# Reading a minibinder interface on a Nocardia DUF5753 protein

The target is a DUF5753 domain-containing protein from Nocardia, possibly just one domain of it. Its site spans strands rich in hydrophobic side chains and loops bearing charged ones.

Target sequence: MLADCSITTSASSQRQITRRTKPARVDGVLGETVLRRIIGGHSVMAAQLRHLADASPLPNITLRILPLAAGYPTGDQIDPFVVLQFGPDSRGEPVEPTIVYAEGFTSDMYSEELGTVERYTQAYRDIQRASMDETGSRTLLRETAREYQRE

Starting binder, a 92-residue minibinder: MSALLYAIKVMVPVLINFARISRVVVRYTVNGEEREVEFIVSPDAEEEIEEALDEIFDSLEEGEEIELRMYKYNFFGEEKEVFERKFRIRKD

This is the structural model for those sequences.
């Protein structure tokens, strides 16, 4: 039996959705700014947003967009982060401790400390609550991709 | 595939891509002998690392250890260790 692995991320890039995350469960929020910052030109943006939208209905993927109007749901700007959860194994125990990794200005942060994990997990819930639902997020991704395709 | 190996094979590419890792070092002990493999991250590096992890895991026995270290360049161009974790091998 494969271990259950969950990835929860507030990402600043589209990289968080990859084919290598299968069969891990991915729960992610992308800021609307990711859709607006043009990288690689309009046709590259259109292709990337279409790929995200096509991946979003997969049963192991939950993808939401945090709209610009939501501001900072955690009360202030928070650096991008990922939370990795591992388990349970065949005995019902976690395979490994939950970890948090966050980018920082001068140094990144890696932690397995329970208090830190709890703070980032709560931050993610606040961000997700302020985000568009999956259906609306997918629609926005597809509409934005179509806009980039219109030269 | 063991649950631990799967967890590592999810963790490594996620961290590489999320944090923009420049270098990965894998250390392990086989029959009391320490070994080390280093990967400079490139477009093909994730596949190379996955294949190496398969081989290393196959060579290790229950209770032996594997250590992952990851490095990236900070804003000032200094290479810093940003991740270090030891894993004790479990085959179930």

Nothing here is measured in a laboratory: structures and outcomes alike are computed. Each candidate makes replacements in the parent, the best binder so far, and is compared with it.

## Candidate 1

Do Ala7 to Ile, Glu46 to Asp and Glu47 to His undermine what the parent does well?

Prediction: Yes, they undermine it. In the first helix, Ala7 rests on target Phe86, and Ile also reaches target Val95. Neither new residue in the second helix makes steady contact. The branched Ile may crowd a snug spot.

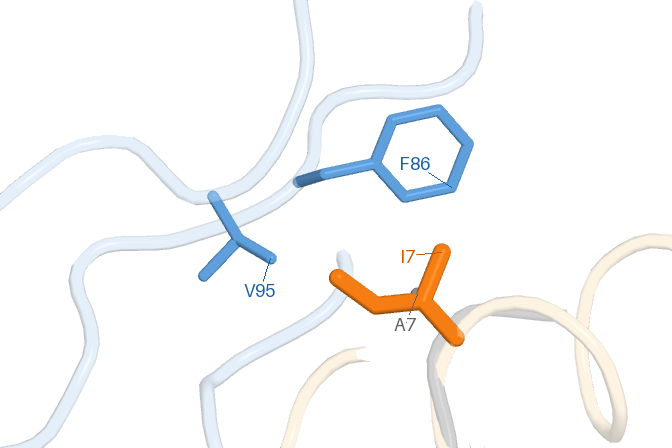
Ala7 to Ile beside target Phe86 and Val95, with the old side chain gray, the new one orange and target residues blue. Throughout, dashed lines are the polar contacts of just the one model drawn; the text goes by what most predictions agree on, which may be fewer bonds.

## Candidate 2

Do Glu46 to Asp, Lys72 to Arg and Phe76 to Met improve or worsen binding?

Prediction: They worsen it greatly. On the third strand, Arg72 keeps lysine's salt bridge to target Asp108 and adds target Glu103, but the binder shifts. Positions 46 and 76 stay off the target. These contacts do not explain the loss.

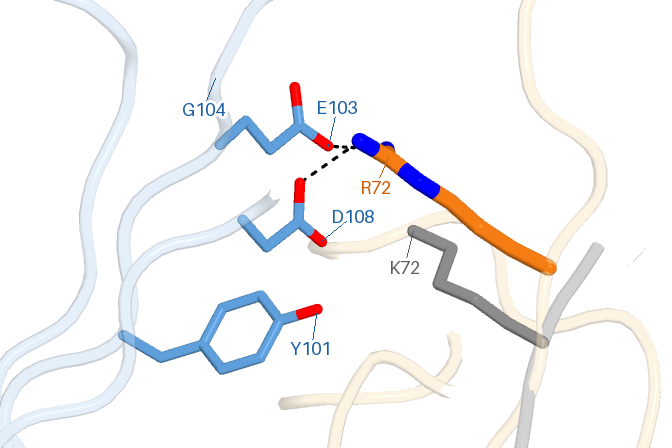
Lys72 to Arg near target Glu103 and Asp108.

## Candidate 3

Will Ala3 to Ser, Tyr6 to Asn and Val10 to Gln let the binder engage more strongly?

Prediction: Yes, more strongly. Along the first helix, position 3 moves from target Val95 to Asp89, and position 6 gives up its hydrogen bond to the backbone of target Ala24. The longer Gln10 keeps valine's contact with Ala24 and adds target Ala3. Polar side chains may suit this edge of the site, though no replacement earns sole credit. This candidate becomes the parent.

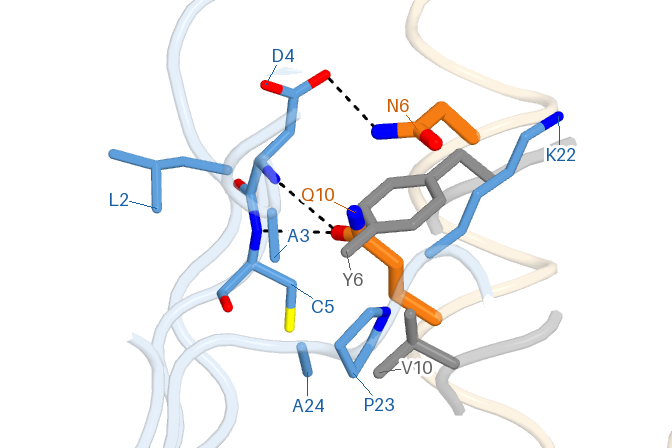
Val10 to Gln and Tyr6 to Asn near target Ala3, Lys22, Pro23 and Ala24.

## Candidate 4

Do Ser3 to Ala, Val82 to Ile and Phe83 to Tyr leave the target bound more firmly?

Prediction: No, far less firmly. Position 3 still touches target Asp89, and position 83 target Tyr110. On the fourth strand, Ile82 keeps target Tyr101 but loses Asp108. The binder shifts and its Met11 leaves target Leu84, suggesting that the bulkier strand seats poorly.

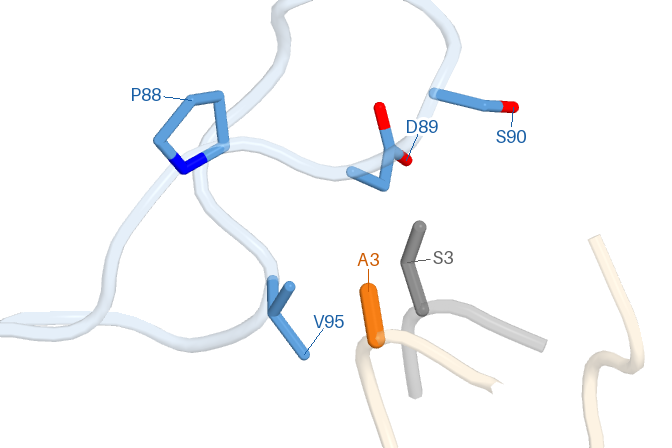
Ser3 to Ala near target Asp89 and Val95.

## Candidate 5

Where does the candidate with Asn17 to Trp and Arg20 to Gln stand against the parent?

Prediction: Behind it. Asn17's backbone hydrogen bond to target Arg15 gives way to Trp lying against target Leu2 and Ile7. In the following loop, Arg20 forms a salt bridge with target Glu103, whereas neutral Gln touches target Thr8. The binder shifts, and the new packing apparently cannot repay the lost polar bonds.

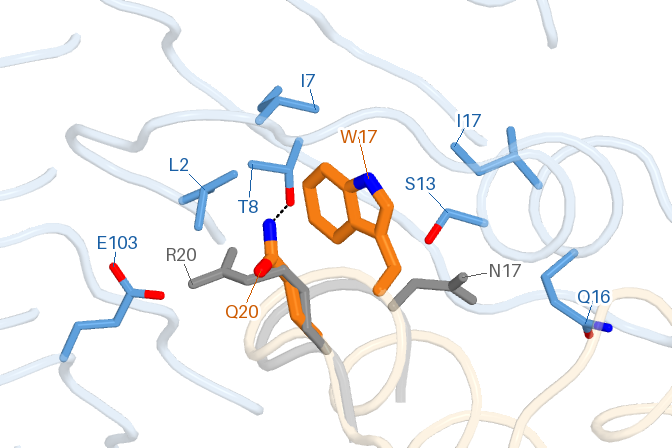
Asn17 to Trp and Arg20 to Gln near target Leu2, Ile7, Thr8 and Glu103.

## Candidate 6

Is it true, as a colleague thinks, that Met1 to Leu and Phe18 to Met weaken binding?

Prediction: Yes, severely. Position 1 has no steady contact either way. Phe18, late in the first helix, nestles among target Pro80, Phe81, Val82, Tyr101 and Glu103, while Met retains only Val82. A flexible chain probably cannot fill the space as a flat ring does.

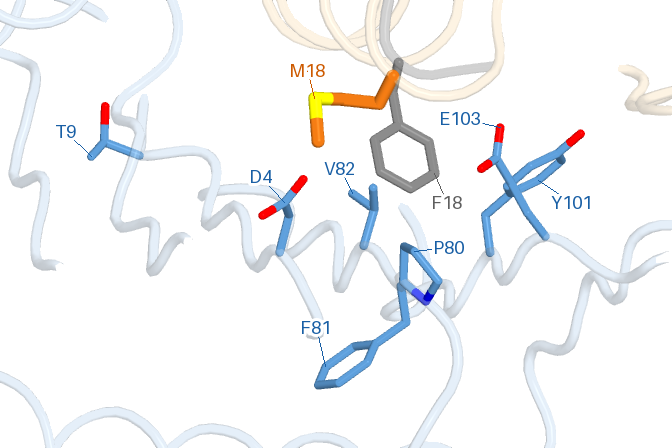
Phe18 to Met among target Pro80, Phe81, Val82, Tyr101 and Glu103.

## Candidate 7

Do Glu47 to Pro, Val82 to Ile and Asp92 to Asn undermine the parent's hold?

Prediction: Yes, badly. Positions 47 and 92 lose only glancing contacts, though proline may disturb the second helix. Ile82 again loses target Asp108, the binder shifts, and its Leu15 leaves target Tyr101. Suspicion falls on Ile82, although it is never tested alone.

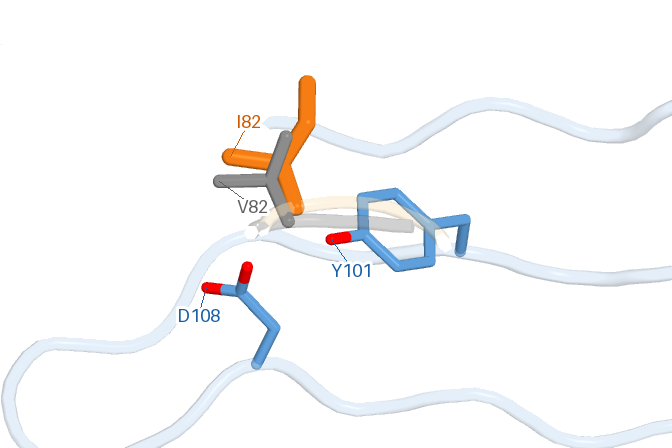
Val82 to Ile near target Tyr101 and Asp108, with the old binder laid onto the new pose.

## Candidate 8

Do Ser3 to Met and Ala7 to Leu improve or worsen binding?

Prediction: They worsen it sharply. The parent's small side chains lie against target Asp89 and Phe86, respectively. This candidate cannot be placed reliably, so its contacts are unknown. Crowding is plausible, and would fit the earlier result with Ile7.

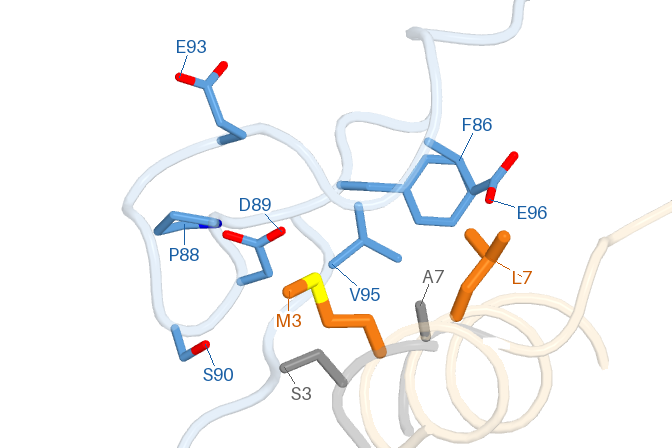
Ser3 to Met and Ala7 to Leu near target Phe86 and Asp89, with the candidate laid onto the earlier design's pose.

## Candidate 9

Will Leu15 to Phe, Phe75 to Met and Val82 to Arg let the binder engage more strongly?

Prediction: No, much less strongly. Like leucine, Phe15 touches target Leu84 and Tyr101, while loop position 75 stays clear. Arg82 gains a salt bridge to target Asp108 but abandons Tyr101, and the binder shifts. Space around that tyrosine may be too tight for larger side chains.

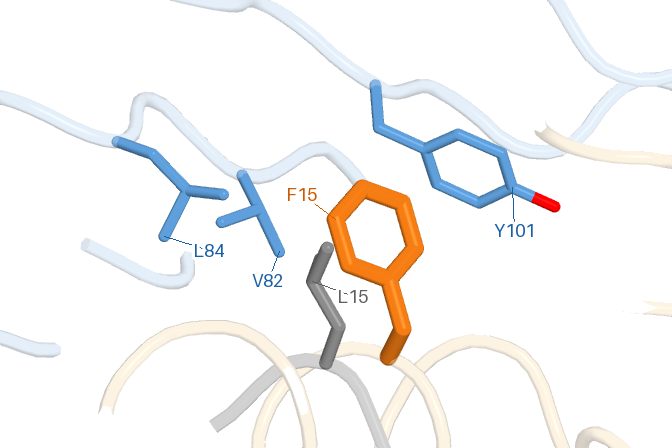
Leu15 to Phe beside target Val82, Leu84 and Tyr101.

## Candidate 10

Do Leu4 to Ala, Ile16 to Thr and Arg20 to Glu leave the target held more firmly?

Prediction: No, far less firmly. Ala4 is too short to keep leucine's contacts with target Val95 and Glu96, and position 16 remains off the target. Glu20 turns a like-charge encounter with target Arg15 into a salt bridge but forfeits the one to Glu103. Binder Arg90 also loses target Glu96. The losses seem to outweigh the new pairing.

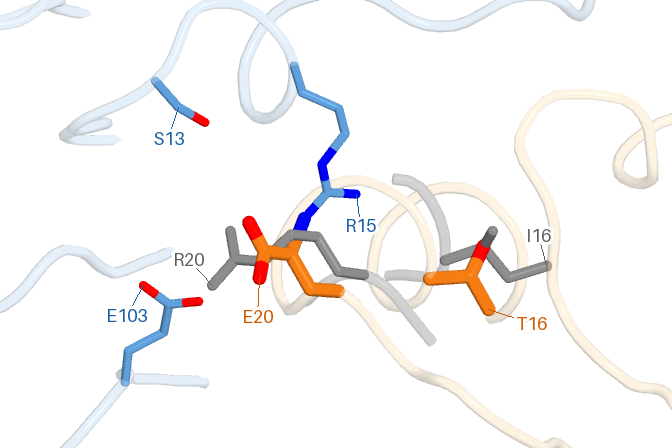
Arg20 to Glu and Ile16 to Thr near target Arg15 and Glu103.

## Candidate 11

Where does the candidate with Glu84 to Lys and Arg85 to Lys stand against the parent?

Prediction: Ahead of it. On the fourth strand, Glu84 only grazes target Tyr110, whereas Lys84 makes a backbone hydrogen bond to it. Lys85 loses arginine's hydrogen bond to Tyr110 but keeps the salt bridges to target Glu96 and Glu112. Binder Phe83 gains target Ile99 and Tyr101. Together, the lysines may seat the strand better beside this acidic patch. Both carry forward into the new parent.

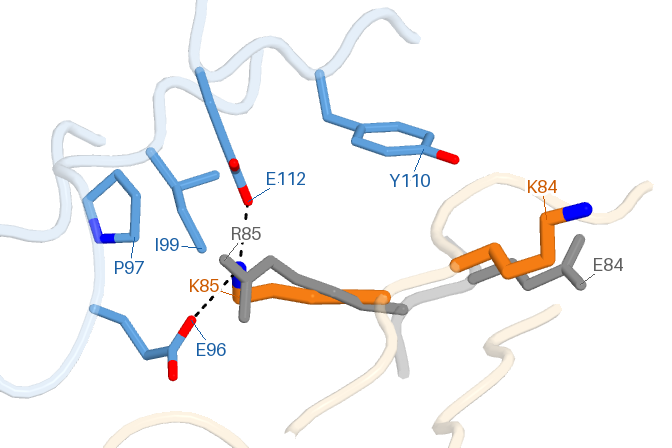
Arg85 to Lys and Glu84 to Lys near target Glu96, Ile99, Tyr110 and Glu112.

## Candidate 12

Is a colleague right that Phe18 to Glu and Arg90 to Met make a poorer binder?

Prediction: Yes, much poorer. Of the ring's partners, Glu18 keeps only target Val82, and a charge is ill suited to that largely hydrophobic pocket. In the final loop, Met90 loses arginine's salt bridge to target Glu96 and hydrogen bond to the backbone of target Val95. Either loss could be costly.

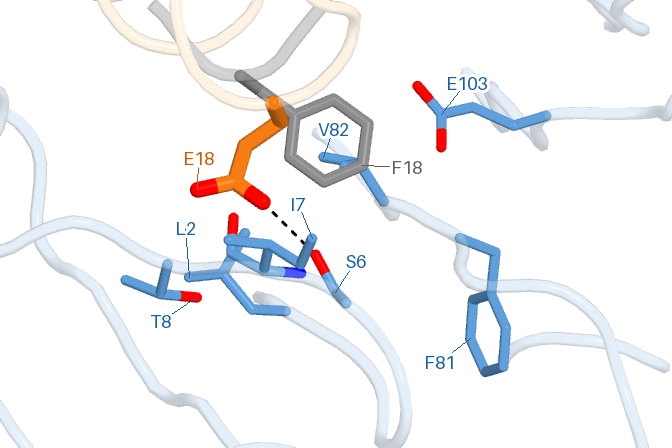
Phe18 to Glu near target Phe81, Val82 and Glu103.

## Candidate 13

Do Ser2 to Asn and Glu46 to Ile undermine the parent's hold?

Prediction: No, the candidate keeps pace. Neither original residue steadily touches the target, and Ile46 merely brushes target Ser12. Both positions appear peripheral, and the parent stays.

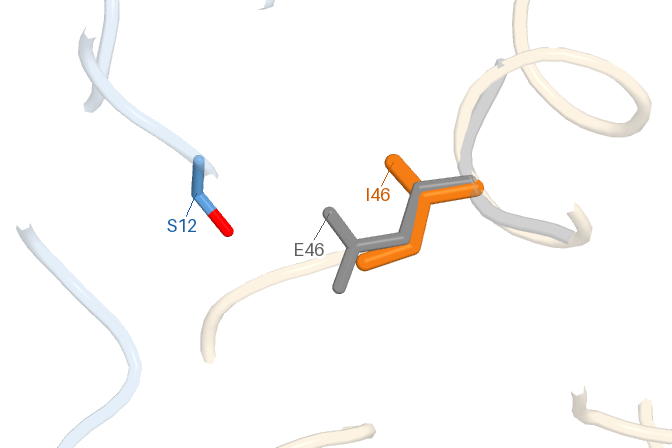
Glu46 to Ile near target Ser12, with the old binder laid onto the new pose.

## Candidate 14

Do Leu15 to His, Arg20 to Lys and Lys72 to Arg improve or worsen binding?

Prediction: They worsen it greatly. In the parent, Leu15 lies against target Leu84 and Tyr101, Arg20 pairs with target Glu103, and Lys72 with Glu103 and Asp108. No dependable placement emerges for the candidate. Polar histidine may fit leucine's niche poorly, but the charge-preserving replacements could also contribute.

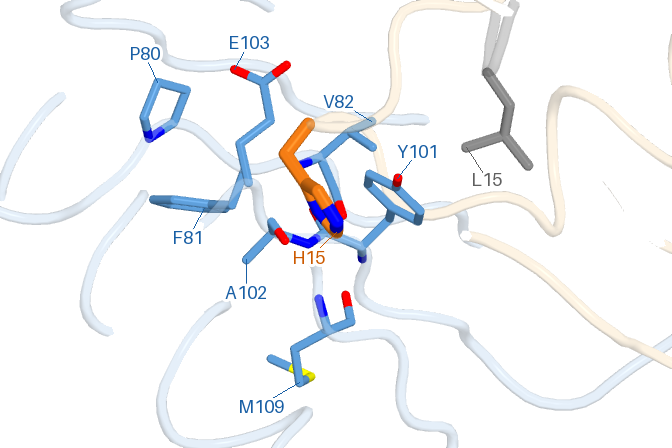
Leu15 to His near target Val82 and Tyr101, with the candidate laid onto the earlier design's pose.

## Candidate 15

Will Gln10 to Leu and Ala19 to Asp let the binder engage more strongly?

Prediction: No, much less strongly. Leu10 keeps target Ala24 but loses glutamine's contact with target Lys22 and hydrogen bond to the backbone of Pro23. Asp19 adds a hydrogen bond to target Tyr101, which alanine simply rests on, yet brings negative charge near target Glu103 and Asp108. Repulsion and the lost bond plausibly both hurt.

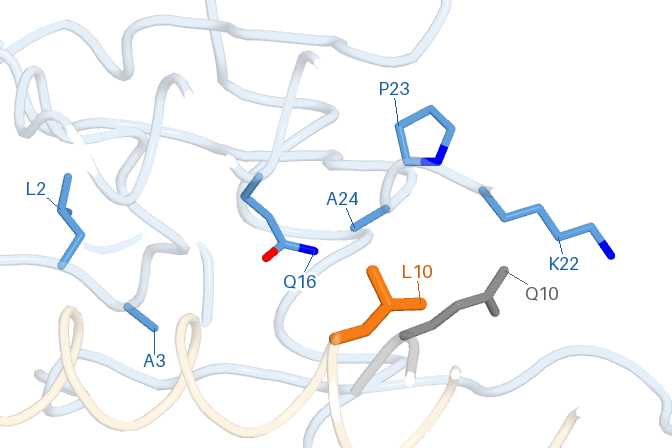
Gln10 to Leu near target Lys22, Pro23 and Ala24.

## What the target wants

Candidate 11 is the best design, with a confidently modelled interface and stronger predicted binding than the start. It carries Ala3 to Ser, Tyr6 to Asn, Val10 to Gln, Glu84 to Lys and Arg85 to Lys.

Final sequence: MSSLLNAIKQMVPVLINFARISRVVVRYTVNGEEREVEFIVSPDAEEEIEEALDEIFDSLEEGEEIELRMYKYNFFGEEKEVFKKKFRIRKD

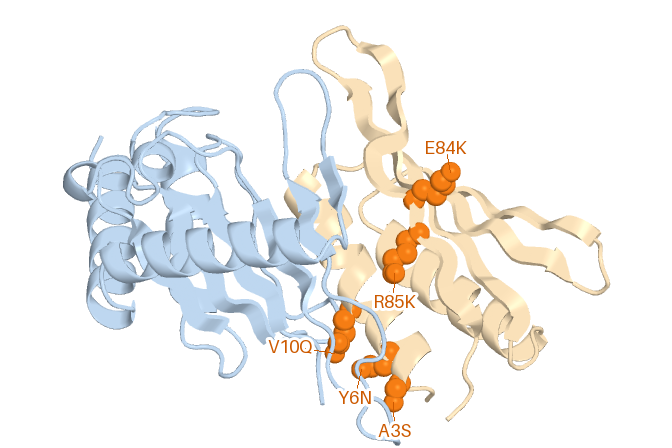
The final complex, with the target pale blue, the binder pale orange and side chains that differ from the start as orange spheres.

The predictions favor a closely fitted hydrophobic center: the binder's Phe18 ring in the pocket by target Phe81 and Val82, with binder Met11, Leu15, Val82 and Phe83 covering target Leu84, Phe86, Tyr101 and Tyr110. They favor small side chains at binder positions 3, 7 and 19, leucine at 4, and a hydrogen bond donor at 10.

Around that center, they favor positive charge: binder Arg20 and Lys72 toward target Glu103 and Asp108, and binder Lys85 and Arg90 toward target Glu96, with Lys84 alongside. Since replacements always come in groups, each preference is an inference. The predictions argue against removing the ring at 18, enlarging 7, 15 or 82, and placing acidic side chains at 18, 19 or 20.